# Antibody variants against a Marinobacterium nucleotidyltransferase domain

The surface covered by the antibody combined helices, strands and loops, with a hydrophobic patch lying beside a more polar stretch. It belonged to a nucleotidyltransferase domain-containing protein from an unclassified Marinobacterium. All structures here were modeled, so every effect on binding is a prediction and not a measurement.

Target sequence: MPELSIESLSLSEAELNTVKKILAAEVPNISVLAFGSRVKGNPRKYSDLDLALLTHTPLSLSETARLKDAFDSSNLVWPVDITDWATTSERFRAIINENFVRIQ

Starting antibody Fv: VH: QVQLVQSGAEVKKPGASVKVSCKASGYTFTSYVMHWVRQAPGQGLEWVGWIIVLFNIAFYAQKFRGRVTMTRDTSISTAYMELSRLRSDDTAVYYCARGLTPDNSPGLAYWGRGTLVTVSS VL: QAVLTQPPSVSGAPGQRVTISCTGSSSNIGADNDVHWYQQLPGTAPKLLIYGNNKRPSGVPDRFSGSKSGTSASLAITGLQAEDEADYYCQSVDRSLNTTVFGGGTQLTVL

Predicted starting complex, target first:
Amino acid sequence: MPELSIESLSLSEAELNTVKKILAAEVPNISVLAFGSRVKGNPRKYSDLDLALLTHTPLSLSETARLKDAFDSSNLVWPVDITDWATTSERFRAIINENFVRIQ
Amino acid sequence: QVQLVQSGAEVKKPGASVKVSCKASGYTFTSYVMHWVRQAPGQGLEWVGWIIVLFNIAFYAQKFRGRVTMTRDTSISTAYMELSRLRSDDTAVYYCARGLTPDNSPGLAYWGRGTLVTVSS
Amino acid sequence: QAVLTQPPSVSGAPGQRVTISCTGSSSNIGADNDVHWYQQLPGTAPKLLIYGNNKRPSGVPDRFSGSKSGTSASLAITGLQAEDEADYYCQSVDRSLNTTVFGGGTQLTVL
């Protein structure tokens, strides 16, 4: 099943709360999926958290920078990789659809 | 070749619900977003929402939040829009529409013929 | 009520040029979002006329053209013909709402 439960996401409760707070503050009107190794259940110690923002139109450069800065300034010890779905190829969309968790 | 075939006209009483279907053919259904747009008699186009078919995740215009649900069935290439707690000002033609390209903000190149929903007591 | 503002009506004689304006804001057209245009003949579904500000789909004559500047867009129709009598809508995306937005529509009359 492409959509998995939030329990499949390899994040602690504290880490997930930090991610949710940043997303709610910075992109409150955008649905967000997690995908990649932290959803597939085989992450390395410092694996990126891969997020797909389900944007209607691409974020501006300033909006993207602000979101990345919010994650970089947080207490998360691994990078957060932002994919803007509006600019994403059909092939990459298929990769996201292999397994994902809806965060927002 | 690309076709969007909508369900037939509906007459409903206030307080009821309506579910409009949109059967797609001629393309890969899961590769595109499906939009829903309505038009009240003598009025302009009003965006209701869209569904990202691949993920089954929908976004709605604020005016319709809490009353509209968009879903799809990929096994029959069909999108659905359900509007609940109908009132007379929901009387409109409801269109499904698909963009020219898989992008989220392309022009809406393909339209169904529309489904007239009449809400009258 | 429409997020994008269009004149309610415009008119022109056959062979003339007419323009239809579409005025938005910094949160939509002014946020570098594309503008698309639709023609709607009476009793029919809308038809995509211009996409990506100034591009024509296959089958749309080159007498239809579009442009965008700042927070506004314009549809131009040259060599006006009787069959151009229709309603015209602009459409864009509003970045802060993350939604599609339409203009209120413009009724074109050919005199």
């Amino acid at each position: 099943m492409p959509e998995l439960s939030i329990e499949s996401l390899s994040l602690s409760e504290a880490e997930l709360n930090t991610v949710k707070k940043i997303l709610a503050a910075e992109v409150p009107n955008i649905s967000v999926l997690a995908f990649g190794s932290r959803v597939k259940g085989n992450p390395r110690k410092y694996s990126d958290l891969d997020l797909a923002l389900l944007t209607h139109t691409p974020l501006s450069l300033s909006e993207t920078a602000r979101l990345k800065d919010a994650f970089d300034s947080s207490n998360l010890v691994w990078p957060v990789d932002i994919t803007d779905w509006a600019t994403t190829s059909e092939r990459f969309r298929a990769i996201i659809n292999e397994n994902f968790v809806r965060i927002q | 070749q690309v076709q969007l075939v909508q369900s037939g006209a509906e007459v409903k009483k206030p307080g009821a619900s309506v579910k409009v279907s949109c059967k797609a053919s001629g393309y890969t259904f899961t590769s595109y977003v499906m939009h829903w747009v309505r038009q009240a008699p003598g009025q302009g186009l009003e965006w209701v929402g869209w569904i990202i078919v691949l993920f089954n995740i929908a976004f709605y215009a604020q005016k319709f939040r809490g009353r509209v649900t968009m879903t799809r069935d990929t096994s029959i290439s069909t999108a659905y829009m359900e509007l609940s707690r109908l009132r007379s000002d929901d009387t409109a033609v409801y269109y499904c529409a698909r963009g020219l390209t898989p992008d989220n903000s392309p022009g809406l190149a393909y339209w169904g013929r529309g489904t007239l929903v009449t809400v009258s007591s | 009520q429409a997020v994008l503002t269009q004149p309610p009506s415009v008119s022109g004689a056959p062979g003339q040029r007419v323009t239809i304006s579409c005025t938005g804001s910094s949160s939509n057209i002014g946020a570098d979002n594309d503008v698309h245009w639709y023609q709607q003949l009476p009793g029919t579904a809308p038809k995509l006329l211009i996409y990506g500000n100034n591009k024509r789909p296959s089958g749309v004559p080159d007498r239809f053209s579009g442009s965008k500047s700042g927070t506004s867009a314009s549809l131009a129709i040259t060599g006006l013909q009787a069959e151009d009598e229709a309603d015209y809508y602009c459409q864009s995306v509003d970045r802060s709402l993350n939604t599609t937005v339409f203009g209120g529509g413009t009724q074109l009359t050919v005199l």

Antibody residues carry the prefix H: or L: for the heavy or light chain and are numbered sequentially along each chain. Residues without a prefix belong to the target.

In the starting design, the heavy-chain loop CDR-H2 covered the hydrophobic patch formed by Leu33, Leu54, Trp85 and Phe100. The light-chain loop CDR-L3 met Asn29 and the stretch from His56 to Glu63, and both chains touched His56. Each step was made from the best design so far and compared with it.

Step 1. H:Asn104→Leu and L:Thr100→Leu together ranked far lower than the start. H:Asn104 had hydrogen-bonded to the Thr55 backbone and rested against His56 and Trp85, while L:Thr100 had hydrogen-bonded to His56. Leucine side chains cannot form such bonds, but the model gave no reliable placement of the complex, and this step could not divide the blame between the mutations.

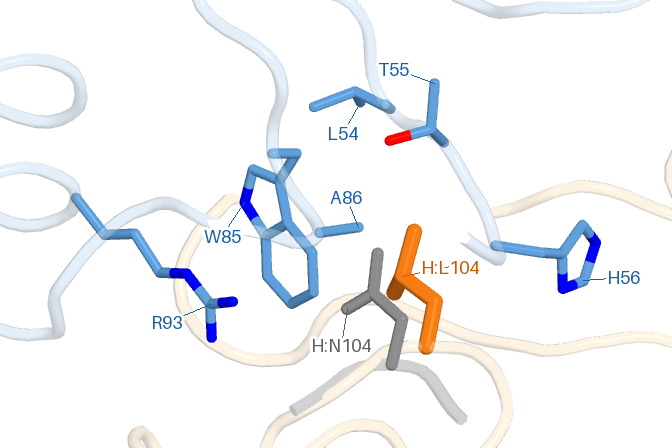
H:Asn104→Leu is shown with the old side chain in gray, the new one in orange, and target residues including Thr55, His56 and Trp85 in blue. Each close-up shows one of several predicted models, with close polar atoms joined by dashes; only those that persist from model to model count as bonds in the text.

Step 2. H:Trp50→Thr was predicted to weaken binding. The large indole in CDR-H2 had spanned His56 and Trp85, whereas threonine only grazed His56. H:Phe59 gained contact with Thr55 and His56, but the hydrogen bond from H:Ser31 to Glu90 disappeared, along with some CDR-H2 packing. Threonine probably could not reproduce the broad, flat surface of tryptophan.

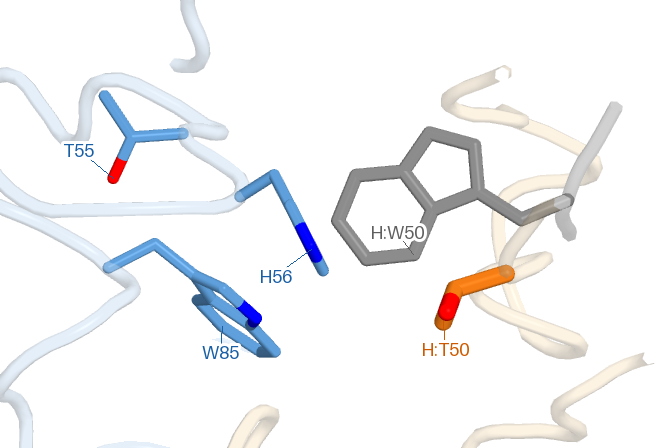
H:Trp50→Thr is shown beside Thr55, His56 and Trp85.

Step 3. The pair H:Val33→Ser and H:Val53→Pro was strongly disfavored by the calculation. H:Val33, in CDR-H1, had lain against Trp85, while H:Val53, in CDR-H2, had no persistent target contact. The variant could not be positioned with confidence. Serine may have removed useful nonpolar surface, or proline may have distorted its loop, but the two effects were not separated.

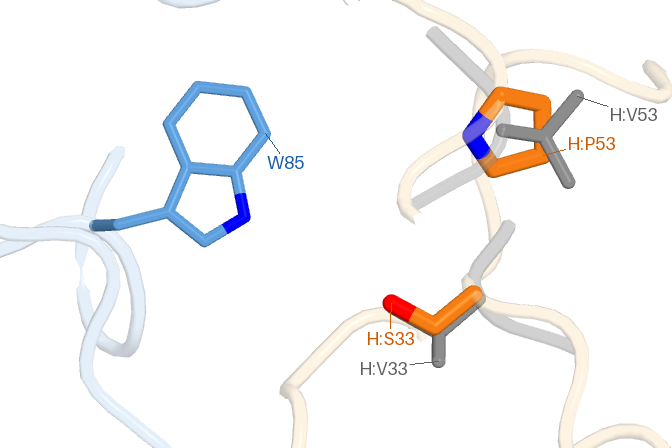
H:Val33→Ser and H:Val53→Pro are drawn with Trp85.

Step 4. For H:Trp50→Val, the predicted effect was negative. Valine kept contact with His56 but did not reach Trp85. Although H:Phe59 and H:Pro102 made new contacts, H:Leu54 came away from Arg93, and H:Phe55 from Ile96 and Asn97. Hydrophobic character alone seemed insufficient at this position.

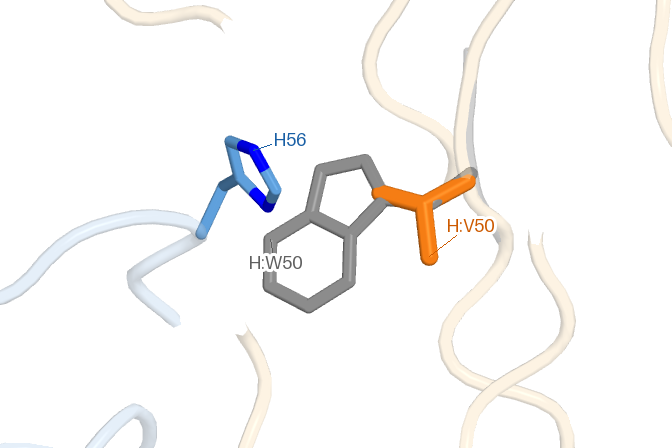
H:Trp50→Val appears next to His56, with the old binder superimposed on the new pose.

Step 5. L:Arg95→Leu left the ranking essentially unchanged, and the starting design was retained. This CDR-L3 arginine had formed a salt bridge with Glu63, hydrogen-bonded to the Pro58 backbone and touched Ser60. Leucine merely brushed Thr57. Polar interactions at a protein surface compete with water, which may explain why losing them cost so little.

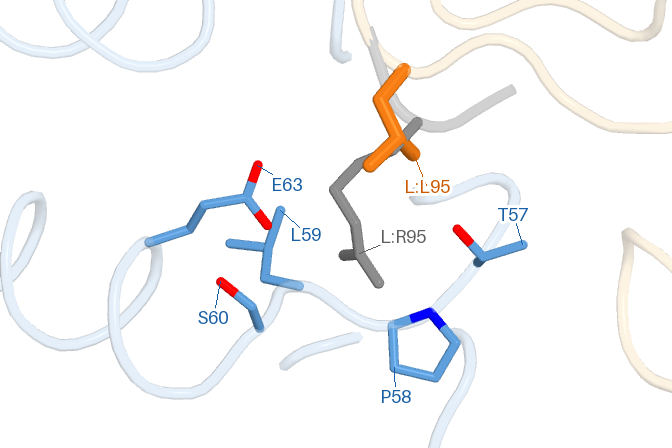
L:Arg95→Leu is shown with Thr57, Pro58, Ser60 and Glu63.

Step 6. L:Thr100→Leu alone ranked higher and became the best design so far. At this CDR-L3 position, a hydrogen bond to His56 gave way to packing against the same residue. Nearby, L:Asn98 gained contacts with Asn29 and Ile30 and a hydrogen bond from its backbone to His56. A histidine ring can accept nonpolar neighbors as well as polar ones, and leucine apparently suited it. The result also directed suspicion for step 1 toward H:Asn104→Leu.

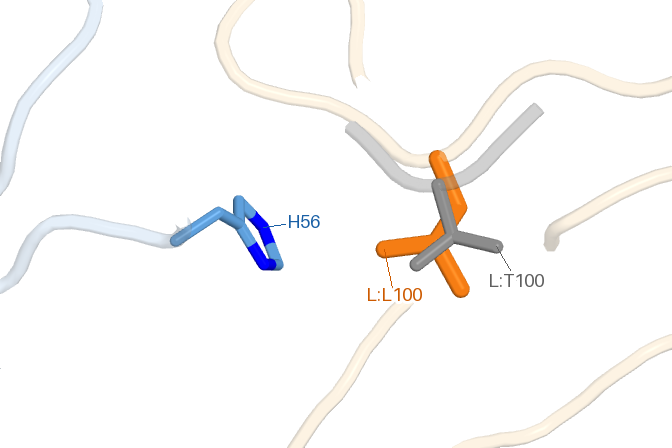
L:Thr100→Leu is drawn beside His56.

Step 7. With H:Trp50→Tyr, the antibody was far less likely to bind, by the model. Tryptophan had covered Thr55, His56 and Trp85 in the best design so far, and the tyrosine variant yielded no dependable binding arrangement. Taken with threonine and valine, this suggested that the site needed the particular size and shape of the indole, which a smaller aromatic ring with a hydroxyl did not supply.

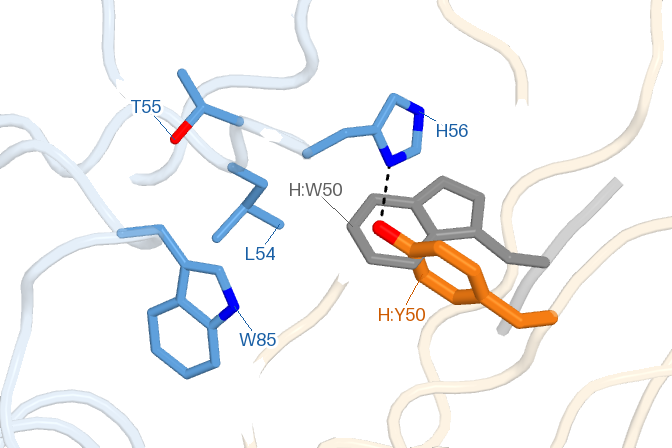
H:Trp50→Tyr appears among Leu54, Thr55, His56 and Trp85.

Step 8. L:Arg95→Pro had a strongly negative predicted effect. Arginine had hydrogen-bonded to Thr57 and the Pro58 backbone and paired with Glu63, while the placement of the proline variant was uncertain. Because leucine had been tolerated, lost arginine contacts were an unlikely explanation. Proline restricts the backbone and lacks an amide hydrogen, so it more plausibly disturbed the shape of CDR-L3.

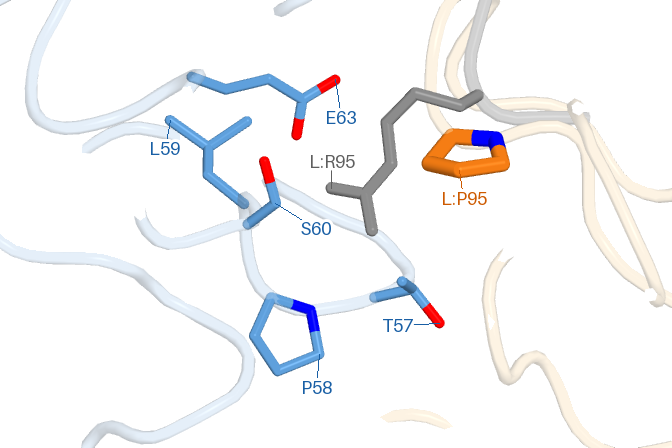
L:Arg95→Pro is shown near Thr57, Pro58 and Glu63.

Step 9. H:Phe55→Leu was predicted to strengthen binding and was carried forward. From CDR-H2, leucine still reached Leu54, Trp85, Asn97 and Phe100, but gave up the ring's contacts with Leu33 and Ile96. H:Val33, H:Trp50 and H:Asn104 also lost contact with Trp85. These losses did not explain the gain, although a smaller aliphatic side chain may have settled more comfortably into the patch.

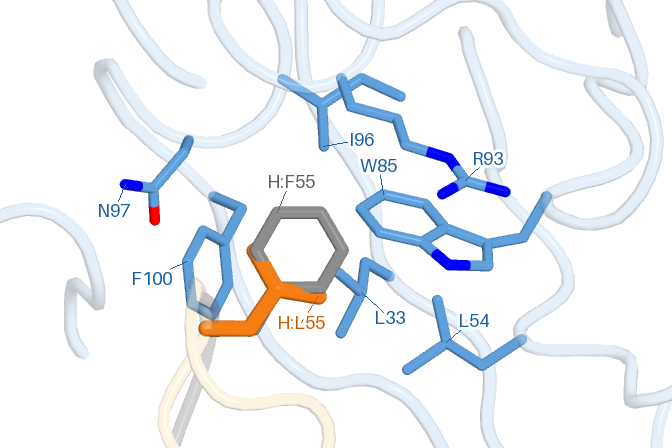
H:Phe55→Leu is drawn with Leu33, Leu54, Trp85, Ile96, Asn97 and Phe100.

Step 10. L:Arg95→His was about neutral in the calculation and was not kept. The salt bridge to Glu63 and the bond to the Pro58 backbone were replaced by hydrogen bonds to Thr57 and Glu63, with packing against the latter. One set of polar interactions appeared to serve about as well as the other.

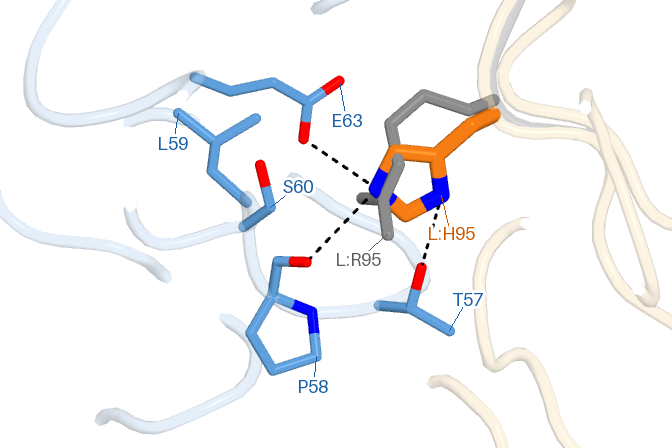
L:Arg95→His appears alongside Thr57, Pro58 and Glu63.

Step 11. H:Asn104→Leu, now the only new mutation, ranked far lower. The CDR-H3 asparagine had made only glancing contact with His56 and Ala86, whereas leucine pressed against Leu54, Thr55, His56 and Trp85. H:Trp50 gained a hydrogen bond to His56 but left Thr55, while H:Trp47 lost His56 and L:Val93 lost Thr57. Leucine may have won its contacts by shifting the surrounding interface, a reading consistent with step 1.

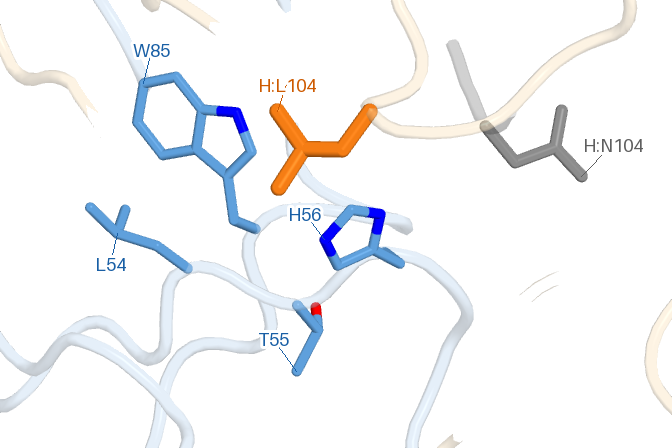
H:Asn104→Leu is shown with Leu54, Thr55, His56 and Trp85, the old binder overlaid on the new pose.

Step 12. H:Ile52→Phe with H:Ser105→Asp was favored by the calculation, and both entered the best design so far. In CDR-H2, phenylalanine lay against Leu54 and Trp85 as isoleucine had. In CDR-H3, serine had skimmed His56 and Thr57, and aspartate skimmed only His56. H:Leu54 now reached Trp85 and H:Leu55 reached Leu33, although His56 lost its contact with H:Trp47 and its bond to the L:Asn98 backbone. Fuller coverage of the hydrophobic patch was a plausible cause, but the credit belonged to the pair.

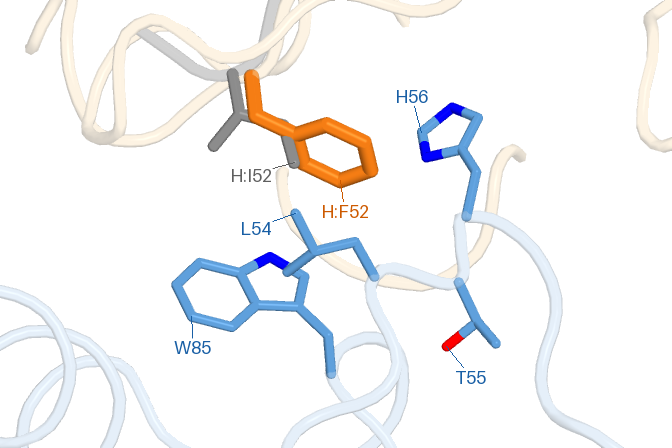
H:Ile52→Phe is drawn near Leu54, Thr55, His56 and Trp85.

Step 13. The reversion H:Leu55→Phe made the antibody less likely to bind, by the model. Phenylalanine kept all of leucine's partners and added Ile96, and H:Ile57 gained contact with Arg102. As in step 9, the more extensive contacts did not account for the ranking. Leucine had now been preferred in two backgrounds, and it stayed.

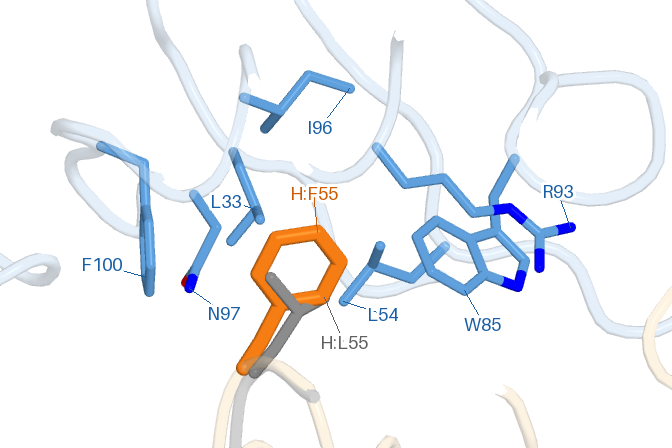
H:Leu55→Phe appears among Leu33, Leu54, Trp85, Ile96, Asn97 and Phe100.

Step 14. The calculation disfavored H:Phe52→Met. Methionine still touched Leu54 and Trp85, and contacts formed elsewhere with His56 and Thr57, but H:Leu54 no longer met Trp85. A rigid ring may have organized this cluster better than a flexible chain. This supported phenylalanine over methionine without settling what H:Asp105 had contributed in step 12.

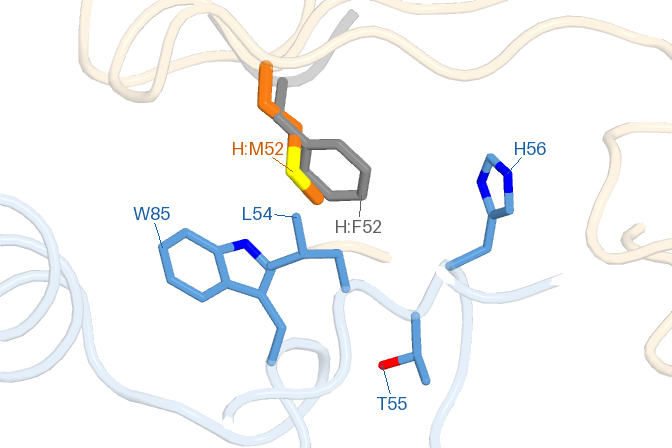
H:Phe52→Met is shown beside Leu54, Thr55, His56 and Trp85.

Step 15. L:Arg95→Gln was predicted to weaken binding. Glutamine preserved the hydrogen bond to the Pro58 backbone and added one to Thr57, but could not form the salt bridge to Glu63. Charge loss was at most a partial explanation, since leucine and histidine had lost the same bridge without penalty in earlier backgrounds. The contacts left the difference unresolved.

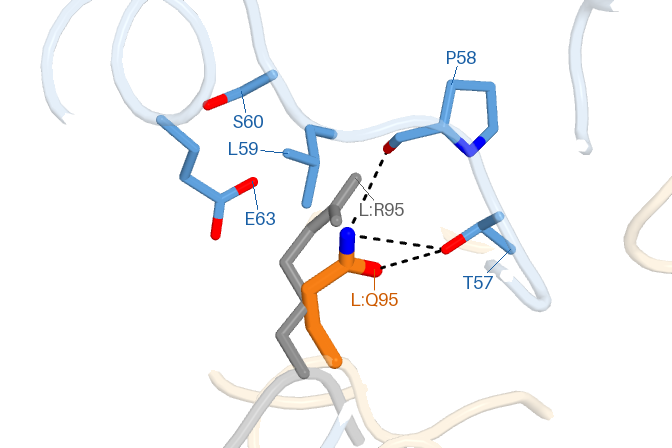
L:Arg95→Gln is drawn with Thr57, Pro58 and Glu63.

Step 16. H:Val33→Gly ranked lower. Neither residue made a lasting target contact in this background. Elsewhere, H:Leu54 lost Trp85, while the H:Pro102 backbone bonded to Arg93 and L:Arg95 touched Leu59. The effect was probably indirect, with valine supporting the neighboring loops in a way that glycine, which lacks a side chain, could not.

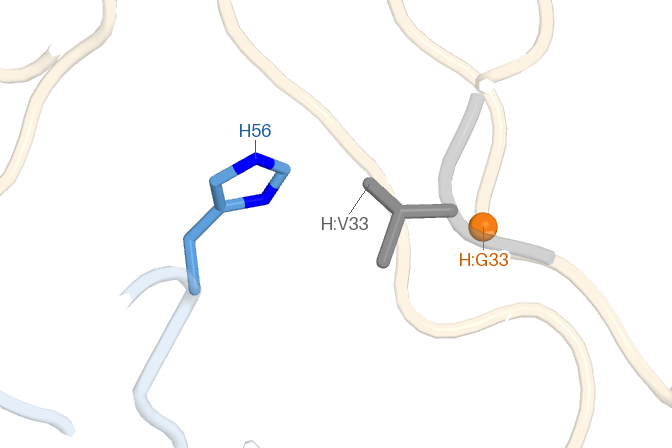
H:Val33→Gly is shown with His56.

Step 17. For H:Ile57→Phe, the predicted effect was large and negative. The CDR-H2 isoleucine had nestled against Leu33, Leu54 and Phe100. Phenylalanine kept the leucines but exchanged Phe100 for the polar Ser31 and Arg102. The longer ring may have fitted poorly at the edge of the hydrophobic patch, and new contacts elsewhere with Arg93 and Ile30 did not compensate.

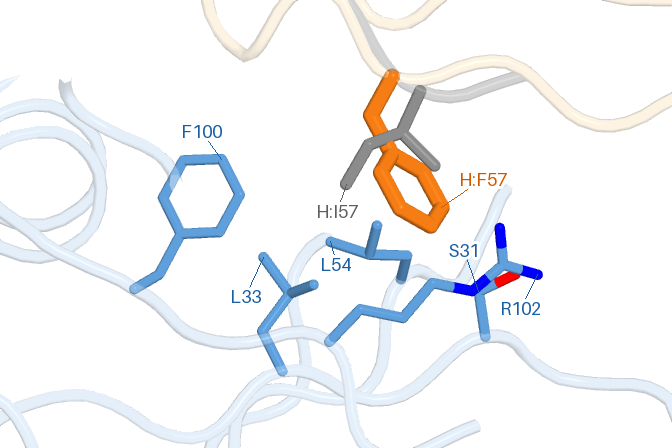
H:Ile57→Phe appears with Ser31, Leu33, Leu54, Phe100 and Arg102.

The best design overall was that of step 12, carrying H:Ile52→Phe, H:Phe55→Leu, H:Ser105→Asp and L:Thr100→Leu. It ranked far higher than the start, and its interface was predicted with confidence.

Final antibody Fv: VH: QVQLVQSGAEVKKPGASVKVSCKASGYTFTSYVMHWVRQAPGQGLEWVGWIFVLLNIAFYAQKFRGRVTMTRDTSISTAYMELSRLRSDDTAVYYCARGLTPDNDPGLAYWGRGTLVTVSS VL: QAVLTQPPSVSGAPGQRVTISCTGSSSNIGADNDVHWYQQLPGTAPKLLIYGNNKRPSGVPDRFSGSKSGTSASLAITGLQAEDEADYYCQSVDRSLNTLVFGGGTQLTVL

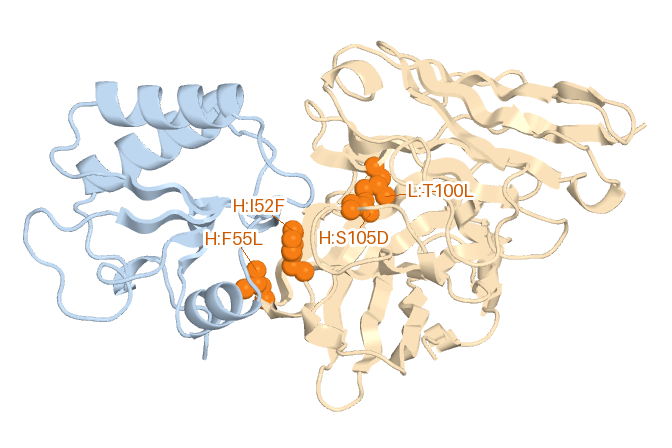
The whole final complex is shown with the target in pale blue, the binder in pale orange, and side chains that differ from the start as orange spheres.

Against this target, the predictions favored a closely fitted hydrophobic CDR-H2 over Leu33, Leu54, Trp85 and Phe100. The preferred arrangement had an aromatic ring at H:52, introduced together with H:Asp105, and aliphatic side chains at H:55 (leucine) and H:57 (isoleucine), with the unvaried H:Leu54 alongside. Near His56, the calculation favored tryptophan at H:50 and leucine at L:100. It also preferred valine at H:33 and asparagine at H:104, despite their limited direct contact.

Polar contacts completed the modeled interface. H:Ser31 met Glu90, and L:Ser96 and L:Asn98 met Asn29, although none of these positions was varied. L:Arg95 paired with Glu63 but could give way to leucine or histidine in the backgrounds tried.

The predictions argued against smaller residues at H:50, phenylalanine at H:55 or H:57, methionine at H:52, glycine at H:33, leucine at H:104, proline or glutamine at L:95, and the combination of H:Ser33 with H:Pro53. Across this surface, they appeared to reward side-chain fit more than added bulk or additional contacts.